The target is a PE domain-containing protein from Mycobacterium sp. MFM001, possibly just one domain of it.

Target sequence: MAISTGQVSVGTTPTKLFTSGPAPISRALVYSSVAAFIGGSAVTSTTGLPIPATTLVEVPLTGAEDDAVYAVVGSGTATVSYFFVA

The binder is an antibody Fv with a heavy chain (HC) and a light chain (LC), each numbered sequentially.

Starting design: VH: QVQLVQSGAEVKKPGASVKVSCKASGYTSKYDIFNWVRQATGQGLEWMGGMFEYFDYIGYAQKFQGRVTMTTNTAISTAYMELSSLRSEDTAVYYCVRAQIEVLDGLLILPWGPWGQGTLVTVSS VL: QSVLTQPPSASGTPGQRVTISCSGSSSKIGGGDVSWYQQLPGTAPKLLIYSDDERPSGVPDRFSGSKSGTSASLAIGGLQSEDEADYYCAADDNSEDQLIVFGGGTRLTVL

The two are predicted to dock like this:
Amino acid sequence: MAISTGQVSVGTTPTKLFTSGPAPISRALVYSSVAAFIGGSAVTSTTGLPIPATTLVEVPLTGAEDDAVYAVVGSGTATVSYFFVA
Amino acid sequence: QVQLVQSGAEVKKPGASVKVSCKASGYTSKYDIFNWVRQATGQGLEWMGGMFEYFDYIGYAQKFQGRVTMTTNTAISTAYMELSSLRSEDTAVYYCVRAQIEVLDGLLILPWGPWGQGTLVTVSS
Amino acid sequence: QSVLTQPPSASGTPGQRVTISCSGSSSKIGGGDVSWYQQLPGTAPKLLIYSDDERPSGVPDRFSGSKSGTSASLAIGGLQSEDEADYYCAADDNSEDQLIVFGGGTRLTVL
Repeated sequence: MAISTGQVSVGTTPTKLFTSGPAPISRALVYSSVAAFIGGSAVTSTTGLPIPATTLVEVPLTGAEDDAVYAVVGSGTATVSYFFVA
Repeated sequence: QVQLVQSGAEVKKPGASVKVSCKASGYTSKYDIFNWVRQATGQGLEWMGGMFEYFDYIGYAQKFQGRVTMTTNTAISTAYMELSSLRSEDTAVYYCVRAQIEVLDGLLILPWGPWGQGTLVTVSS
Repeated sequence: QSVLTQPPSASGTPGQRVTISCSGSSSKIGGGDVSWYQQLPGTAPKLLIYSDDERPSGVPDRFSGSKSGTSASLAIGGLQSEDEADYYCAADDNSEDQLIVFGGGTRLTVL
């Protein structure tokens, strides 16, 4: 598998977008319908990396196996999409 | 608009190698993905491999693993595909094809195009 | 299940509606994005449909795509002589061997 992509419904509780799987990756692309925040499993709208609405954002990863990326919104829900190659 | 212009037709003997070039002109993006697809005369389309530059990734179809090498020279916006140990079955038109990551209704998609004009490689003894 | 099956040929008369099928596994057709390409004689393929049913700019609306279960279809309404071409479906391949797999192609003849 060369491409991993998907779309996740994200609310005010941290939601997992993807894991890097068994192969390490160093980069992913993320896009959100509304402003969102990404981080680890404890991410909040005040601690996360801001993802402006309707903007394709580069997300650096550590390259560790099974890296997990979570997202959250301040209110309501967002549709958050991701794209990476492993 | 982006255009892909490929090198000219080549005639090779079995066992030789061929290197086909594909020059991109117009606006390009670091997220562009360049693929190589071949089509033997009167046959269908066959993916050979792709280059995912932003991701530092090159994927080759298993059928060509060990015989194909794909490289770029970003200074001149040119991609290359080299196929070694040529056989008569490798006679085909070789296409380079751009794919660009786009957003459609929030979904990340990868439409293919434009295609280069194709390069005929003929392998005959 | 990495093979996409298309009929080898199809035909129609001007003004008719013609459909071209593409069948495969649930992991290919059902789970992945389907695209369609037109190849006019002596030319490179051209994208007609992506993401199952989207038309790029410049493709007439008489071309439409659809997907159901493990089958996808390209429909050509108001058939014209210029539609005589080879048509290929393609889908994402989840195997580590291929990024994309193409169907065997359908030669459309306009009578």

The site is mostly strand, with target L29, Y31, L56, F83 and V85 offering hydrophobic surface beside charged R27 and E58. The starting design meets it mainly through CDR-H2 and CDR-H3. All structures and binding outcomes here come from computation, not experiment.

## Round 1: HC 106

HC G106->Y scores about level with the starting design. The CDR-H3 backbone keeps its hydrogen bonds to target Q7 and S81, and the new ring lies against target Y31 and S33. The added packing brings no clear gain, so the starting design remains the current lead.

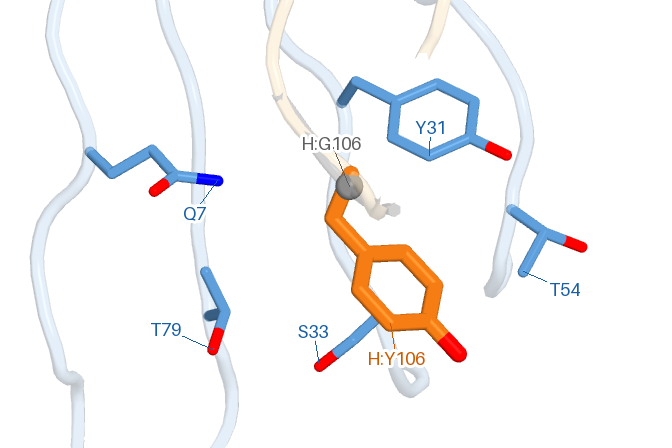
HC G106->Y near target Q7, Y31 and S33, with the old side chain gray, the new one orange and target residues blue. Here and below, any dashes link polar atoms that lie close in one sampled model; the text goes by what most predictions agree on, which may be fewer bonds.

## Round 2: HC 55, LC 95

HC F55->V with LC S95->L is a far poorer predicted binder. The variant cannot be placed reliably on the target. In the current lead, HC F55 spans target R27, L29, F83, F84 and V85, while LC S95 has no stable contact. Losing the broad ring is the likelier cause, though the swaps are not separated.

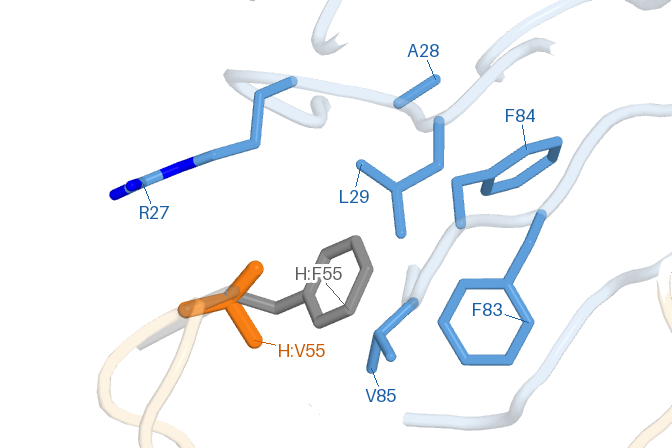
HC F55->V near target R27, L29, F83 and V85.

## Round 3: HC 106

HC G106->F is computed to be roughly neutral and is not kept. Like tyrosine, phenylalanine adds packing on target Y31 and S33 and preserves both backbone hydrogen bonds. The position seems to accept a ring without needing one.

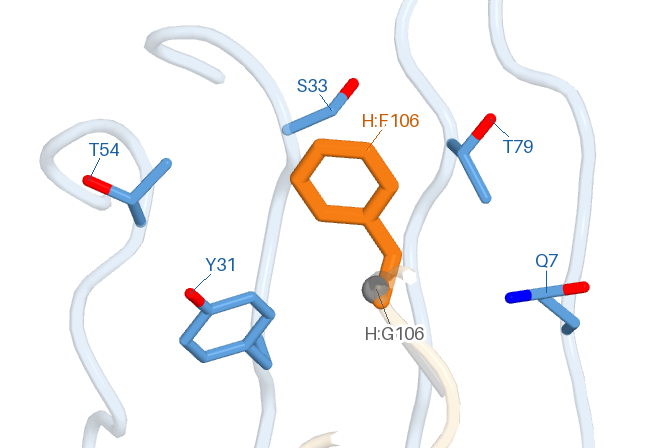
HC G106->F near target Q7, Y31 and S33.

## Round 4: HC 54

HC Y54->R scores above the current lead and replaces it. The tyrosine packs against target R27, L29 and E58. Arginine gives up L29, keeps the packing and backbone hydrogen bond with R27, and forms a salt bridge with E58. That pairing plausibly outweighs the cost of bringing a positive charge near R27.

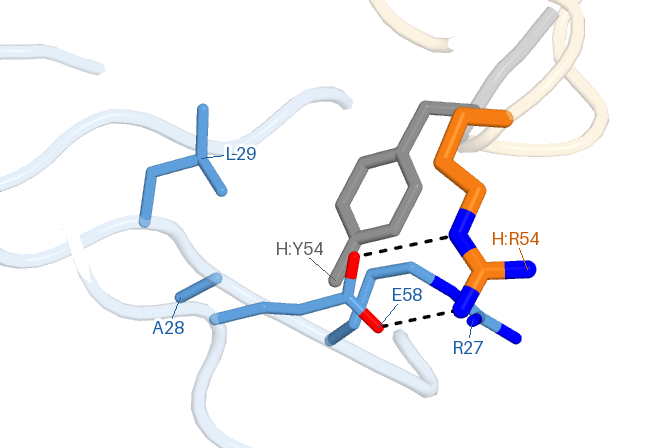
HC Y54->R near target R27, L29 and E58.

## Round 5: HC 57, 108, 110, LC 99

Together, HC Y57->F, HC L108->V, HC L110->P and LC L99->M are expected to hurt binding. The shorter HC V108 loses packing on target S81 and Y82, though its backbone bonds to target T5. HC P110 gains target F83, HC F57 trades target A2 for M1, and LC M99 stays on target I3. Reduced filling at HC 108 may explain why the set is dropped.

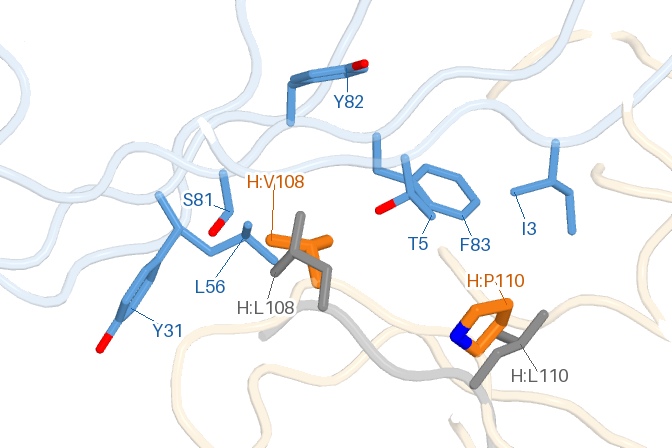
HC L108->V and HC L110->P near target L56, S81, Y82 and F83.

## Round 6: HC 31, 54

HC Y31->K plus HC R54->E is computed to be unfavorable. HC Y31 packs on target L29 and E58 and hydrogen-bonds to E58, whereas lysine only grazes target L56. At HC 54, the salt bridge gives way to a negative charge beside E58. Both swaps remove a partner of that target glutamate, so either could be responsible.

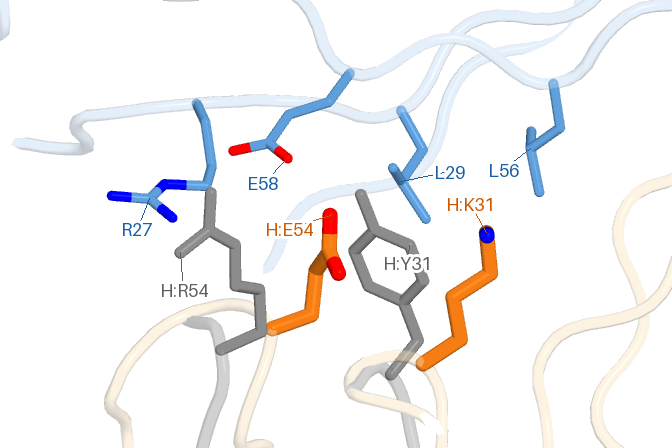
HC R54->E and HC Y31->K near target R27, L29 and E58.

## Round 7: HC 108, LC 99

HC L108->F with LC L99->M is a much better predicted binder and becomes the current lead. Phenylalanine keeps the leucine's contacts with target L56, S81, Y82 and F83 and extends to L29, V30 and Y31. LC M99 has only a faint hold on target I3. Fuller coverage of a hydrophobic patch by the ring is the probable source of the gain, although neither swap is tested alone.

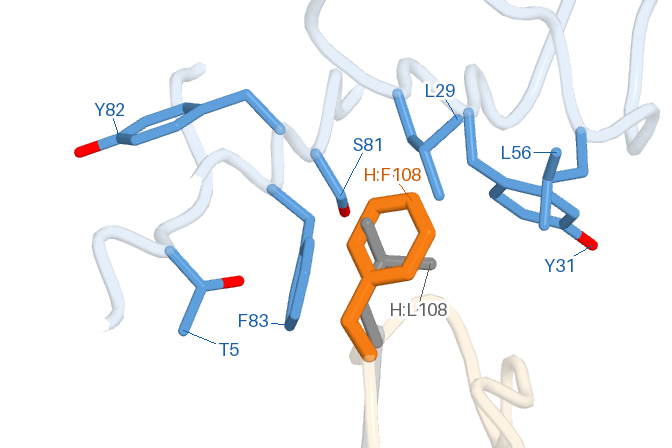
HC L108->F near target L29, Y31, L56, Y82 and F83.

## Round 8: HC 106, 107, LC 30, 93

HC G106->F, HC L107->K, LC G30->E and LC D93->E are jointly expected to help, and all four carry forward. HC F106 packs on target Y31, S33 and T79, keeping the backbone bond to S81 but not Q7. HC K107 merely brushes target Q7, where leucine packs, and neither LC glutamate makes a lasting contact.

Elsewhere, LC N94 now packs on target I3 and bonds to its backbone, while HC F108 loses target V30. The HC 106 swap alone is neutral in round 3, and the contacts do not single out a cause here.

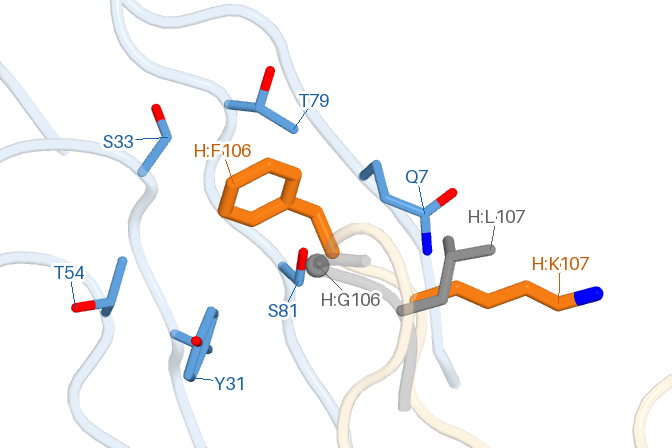
HC G106->F and HC L107->K near target Q7, Y31, S33 and T79.

## Round 9: HC 108, LC 94

HC F108->Y with LC N94->V scores far below the current lead. The tyrosine hydrogen-bonds to the backbone of target L29 and V30 but no longer packs on target Y31. LC V94 still touches target I3 but lacks asparagine's hydrogen bond. A hydroxyl may sit badly in the hydrophobic patch, though either swap could contribute.

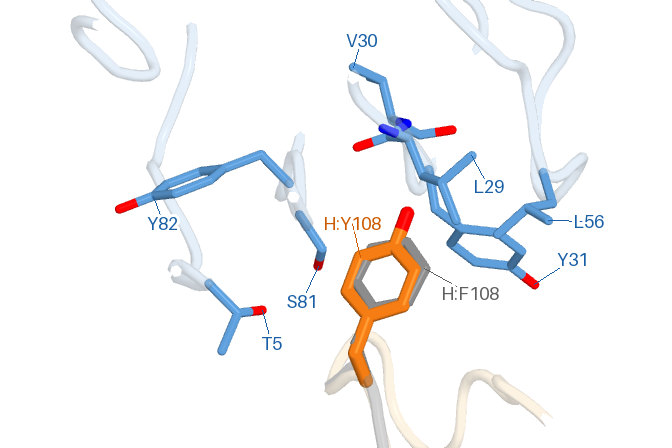
HC F108->Y near target L29, V30 and Y31.

## Round 10: HC 54, 106

HC R54->Y and HC F106->S leave predicted binding about unchanged and are not kept. HC Y54 regains target L29, and HC K30 takes over the salt bridge to target E58, while HC D56 loses its bridge to target R27. HC S106 drops target Y31 and S33 but holds T79 and the backbone bond to S81. The advantage of arginine at HC 54 therefore appears to depend on its surroundings.

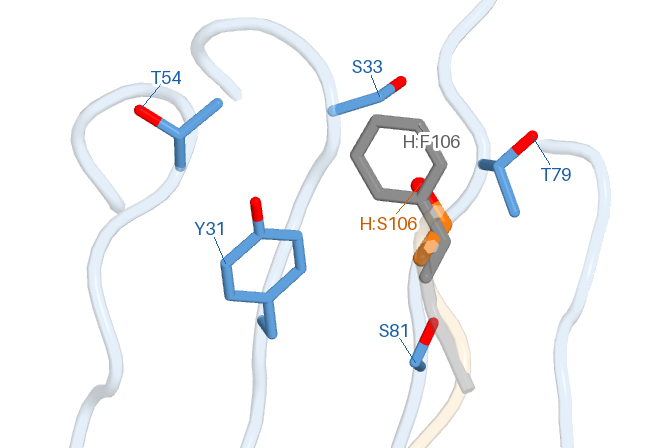
HC F106->S near target Y31, S33, T79 and S81.

## Round 11: HC 54, 106, 108, LC 95

The combination of HC R54->K, HC F106->Y, HC F108->H and LC S95->P is computed to be strongly unfavorable. No dependable binding pose emerges, so the new contacts are unknown. Histidine puts a smaller, polar ring where phenylalanine covers hydrophobic surface, and proline could distort CDR-L3. Both explanations are conjecture.

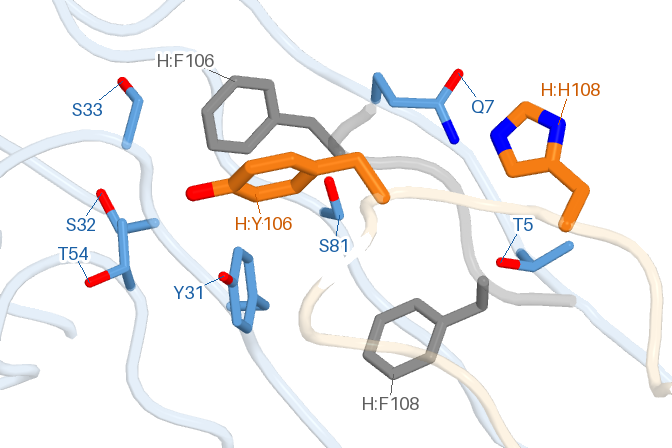
HC F108->H and HC F106->Y, laid onto the earlier design's pose, near target Q7, Y31, S33 and S81.

## Round 12: HC 57, 106, 108, LC 99

HC Y57->W, HC F106->Y, HC F108->I and LC M99->L give a poorer predicted binder. HC I108 keeps most of the ring's contacts but misses target L29, and HC W57 loses target A86. The HC D56 salt bridge and LC N94 hydrogen bond also disappear. HC Y106 regains the backbone bond to target Q7 and LC L99 packs on target I3, apparently without offsetting those losses.

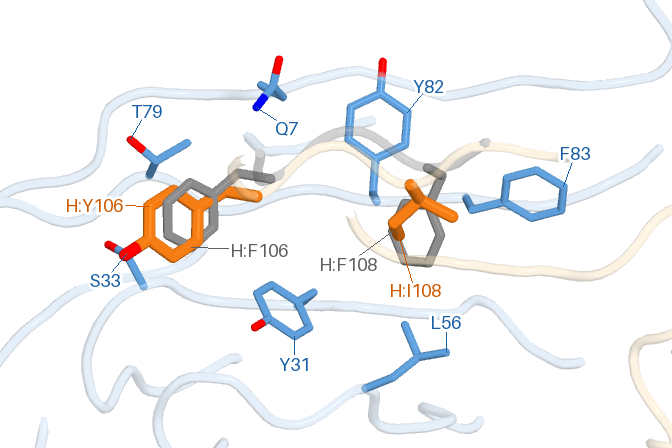
HC F108->I and HC F106->Y near target Y31, S33, L56 and F83.

## Round 13: HC 31, 54, 55, LC 94

HC Y31->K, HC R54->K, HC F55->L and LC N94->E are expected to hurt binding badly. HC K31 touches target L56 in place of L29 and E58. HC K54 keeps the salt bridge to target E58 but leaves R27. HC L55 loses target F84, and LC E94 lets go of target I3. With contacts thinning at all four positions, no one swap can be blamed.

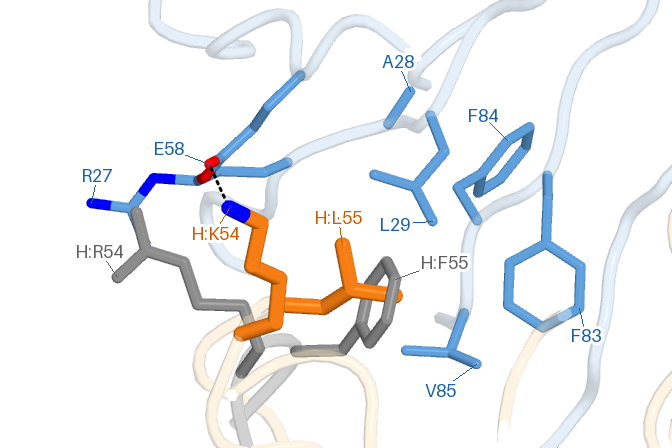
HC F55->L and HC R54->K near target R27, L29, E58 and F84.

## Round 14: HC 108

HC F108->Y, now alone, scores well below the current lead, a large drop. As in round 9, it gains hydrogen bonds to the backbone of target L29 and V30 and loses packing on target Y31. The added hydroxyl is thus enough for a large predicted loss. Burying it may cost more than the new bonds return, or it may push the ring out of its preferred seat.

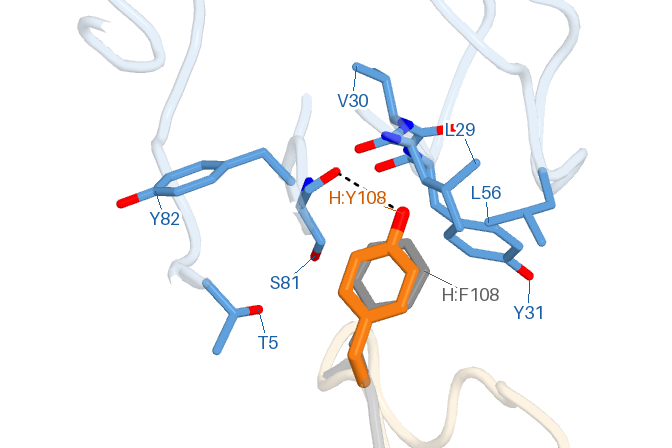
HC F108->Y near target L29, V30, Y31 and L56.

## Round 15: HC 52, 55, LC 94, 95

HC F52->Y, HC F55->L, LC N94->A and LC S95->N are computed to be unfavorable as a group. HC Y52 loses target I3, and HC L55 no longer reaches target F84 or V85. LC A94 gives up its hydrogen bond to target I3, although LC N95 makes one through its backbone. Thinner CDR-H2 packing is a plausible explanation.

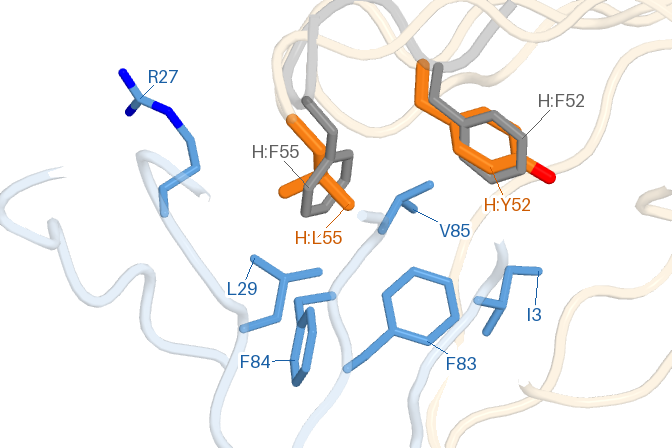
HC F55->L and HC F52->Y near target I3, F83, F84 and V85.

## Round 16: HC 31, 108

HC Y31->Q with HC F108->V makes a much poorer predicted binder. HC Q31 has no consistent contact, abandoning target L29 and E58, and HC V108 retains only target F83 from the ring's broad footprint. Removing both aromatics probably leaves too little covering the patch around target L29.

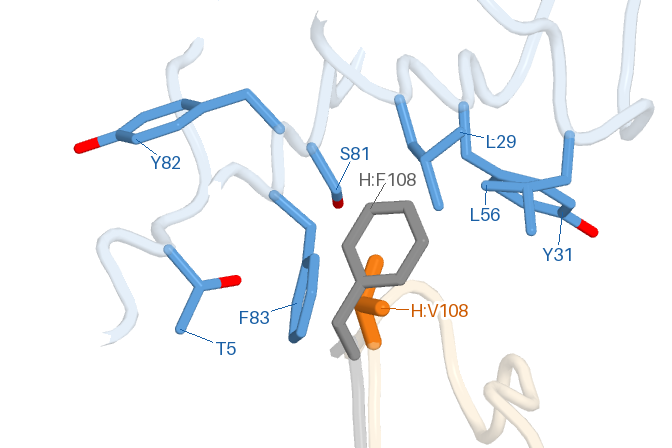
HC F108->V near target L29, Y31, L56 and F83.

## Round 17: HC 52, 106, 111, LC 94

HC F52->L, HC F106->Y, HC P111->V and LC N94->E score on a par with the current lead, which stays. HC L52 shifts from target I3 and V85 to F83, HC Y106 matches phenylalanine's contacts, and HC 111 remains off the interface. LC E94 loses the hydrogen bond to target I3, and HC D56 loses its salt bridge. Neither interaction looks essential while HC Y31, F55 and F108 are retained.

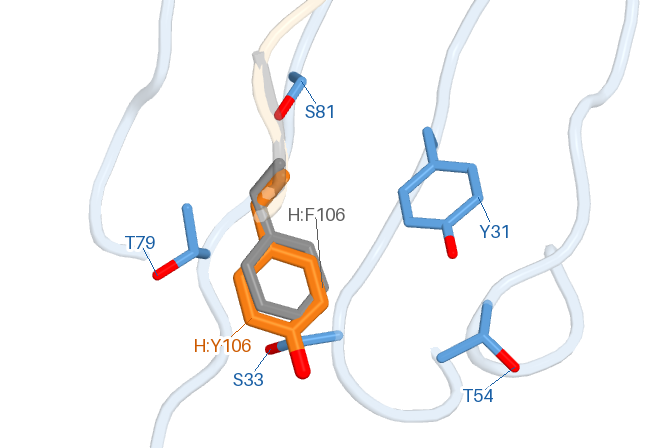
HC F106->Y near target Y31, S33, T79 and S81.

## The resulting design

The best design is the one from round 8, a far better predicted binder than the start, with a confidently modelled interface. It carries HC Y54->R, G106->F, L107->K and L108->F, plus LC G30->E, D93->E and L99->M.

Final design: VH: QVQLVQSGAEVKKPGASVKVSCKASGYTSKYDIFNWVRQATGQGLEWMGGMFERFDYIGYAQKFQGRVTMTTNTAISTAYMELSSLRSEDTAVYYCVRAQIEVLDFKFILPWGPWGQGTLVTVSS VL: QSVLTQPPSASGTPGQRVTISCSGSSSKIEGGDVSWYQQLPGTAPKLLIYSDDERPSGVPDRFSGSKSGTSASLAIGGLQSEDEADYYCAADENSEDQMIVFGGGTRLTVL

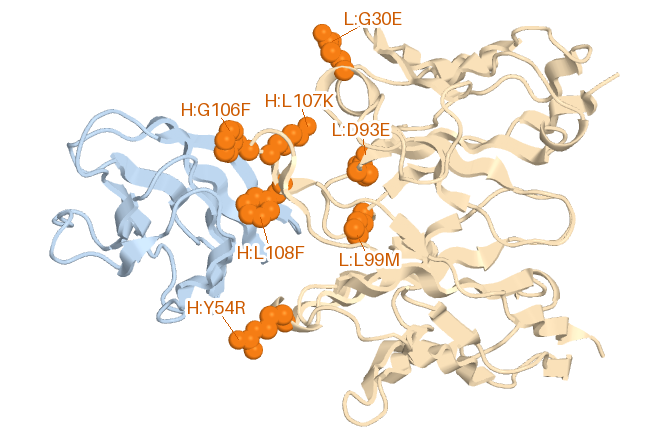
The final complex, with the target pale blue, the binder pale orange and side chains that differ from the start as orange spheres.

## What this target wants

The predictions favor an interface carried by three aromatics that converge on target L29. HC F108 covers the patch formed with target Y31, L56, Y82 and F83. HC F55 extends to target F83 through V85, and HC Y31 adds a hydrogen bond to target E58. Every variant replacing one of them in the current lead scores lower, though only HC F108->Y is tested alone.

At the charged edge, the predictions favor a positive partner for target E58, supplied by HC R54, although tyrosine can serve when HC K30 makes the bridge. HC 106 bonds to target S81 through its backbone and accepts small or aromatic side chains, while the contacts with target I3 appear secondary.

They argue against polar rings or smaller aliphatic side chains at HC 108, shrinking HC 55, lysine or glutamine at HC 31, and probably an acid at HC 54. On the hydrophobic patch, the predictions favor a well-fitted nonpolar ring over extra hydrogen bonds.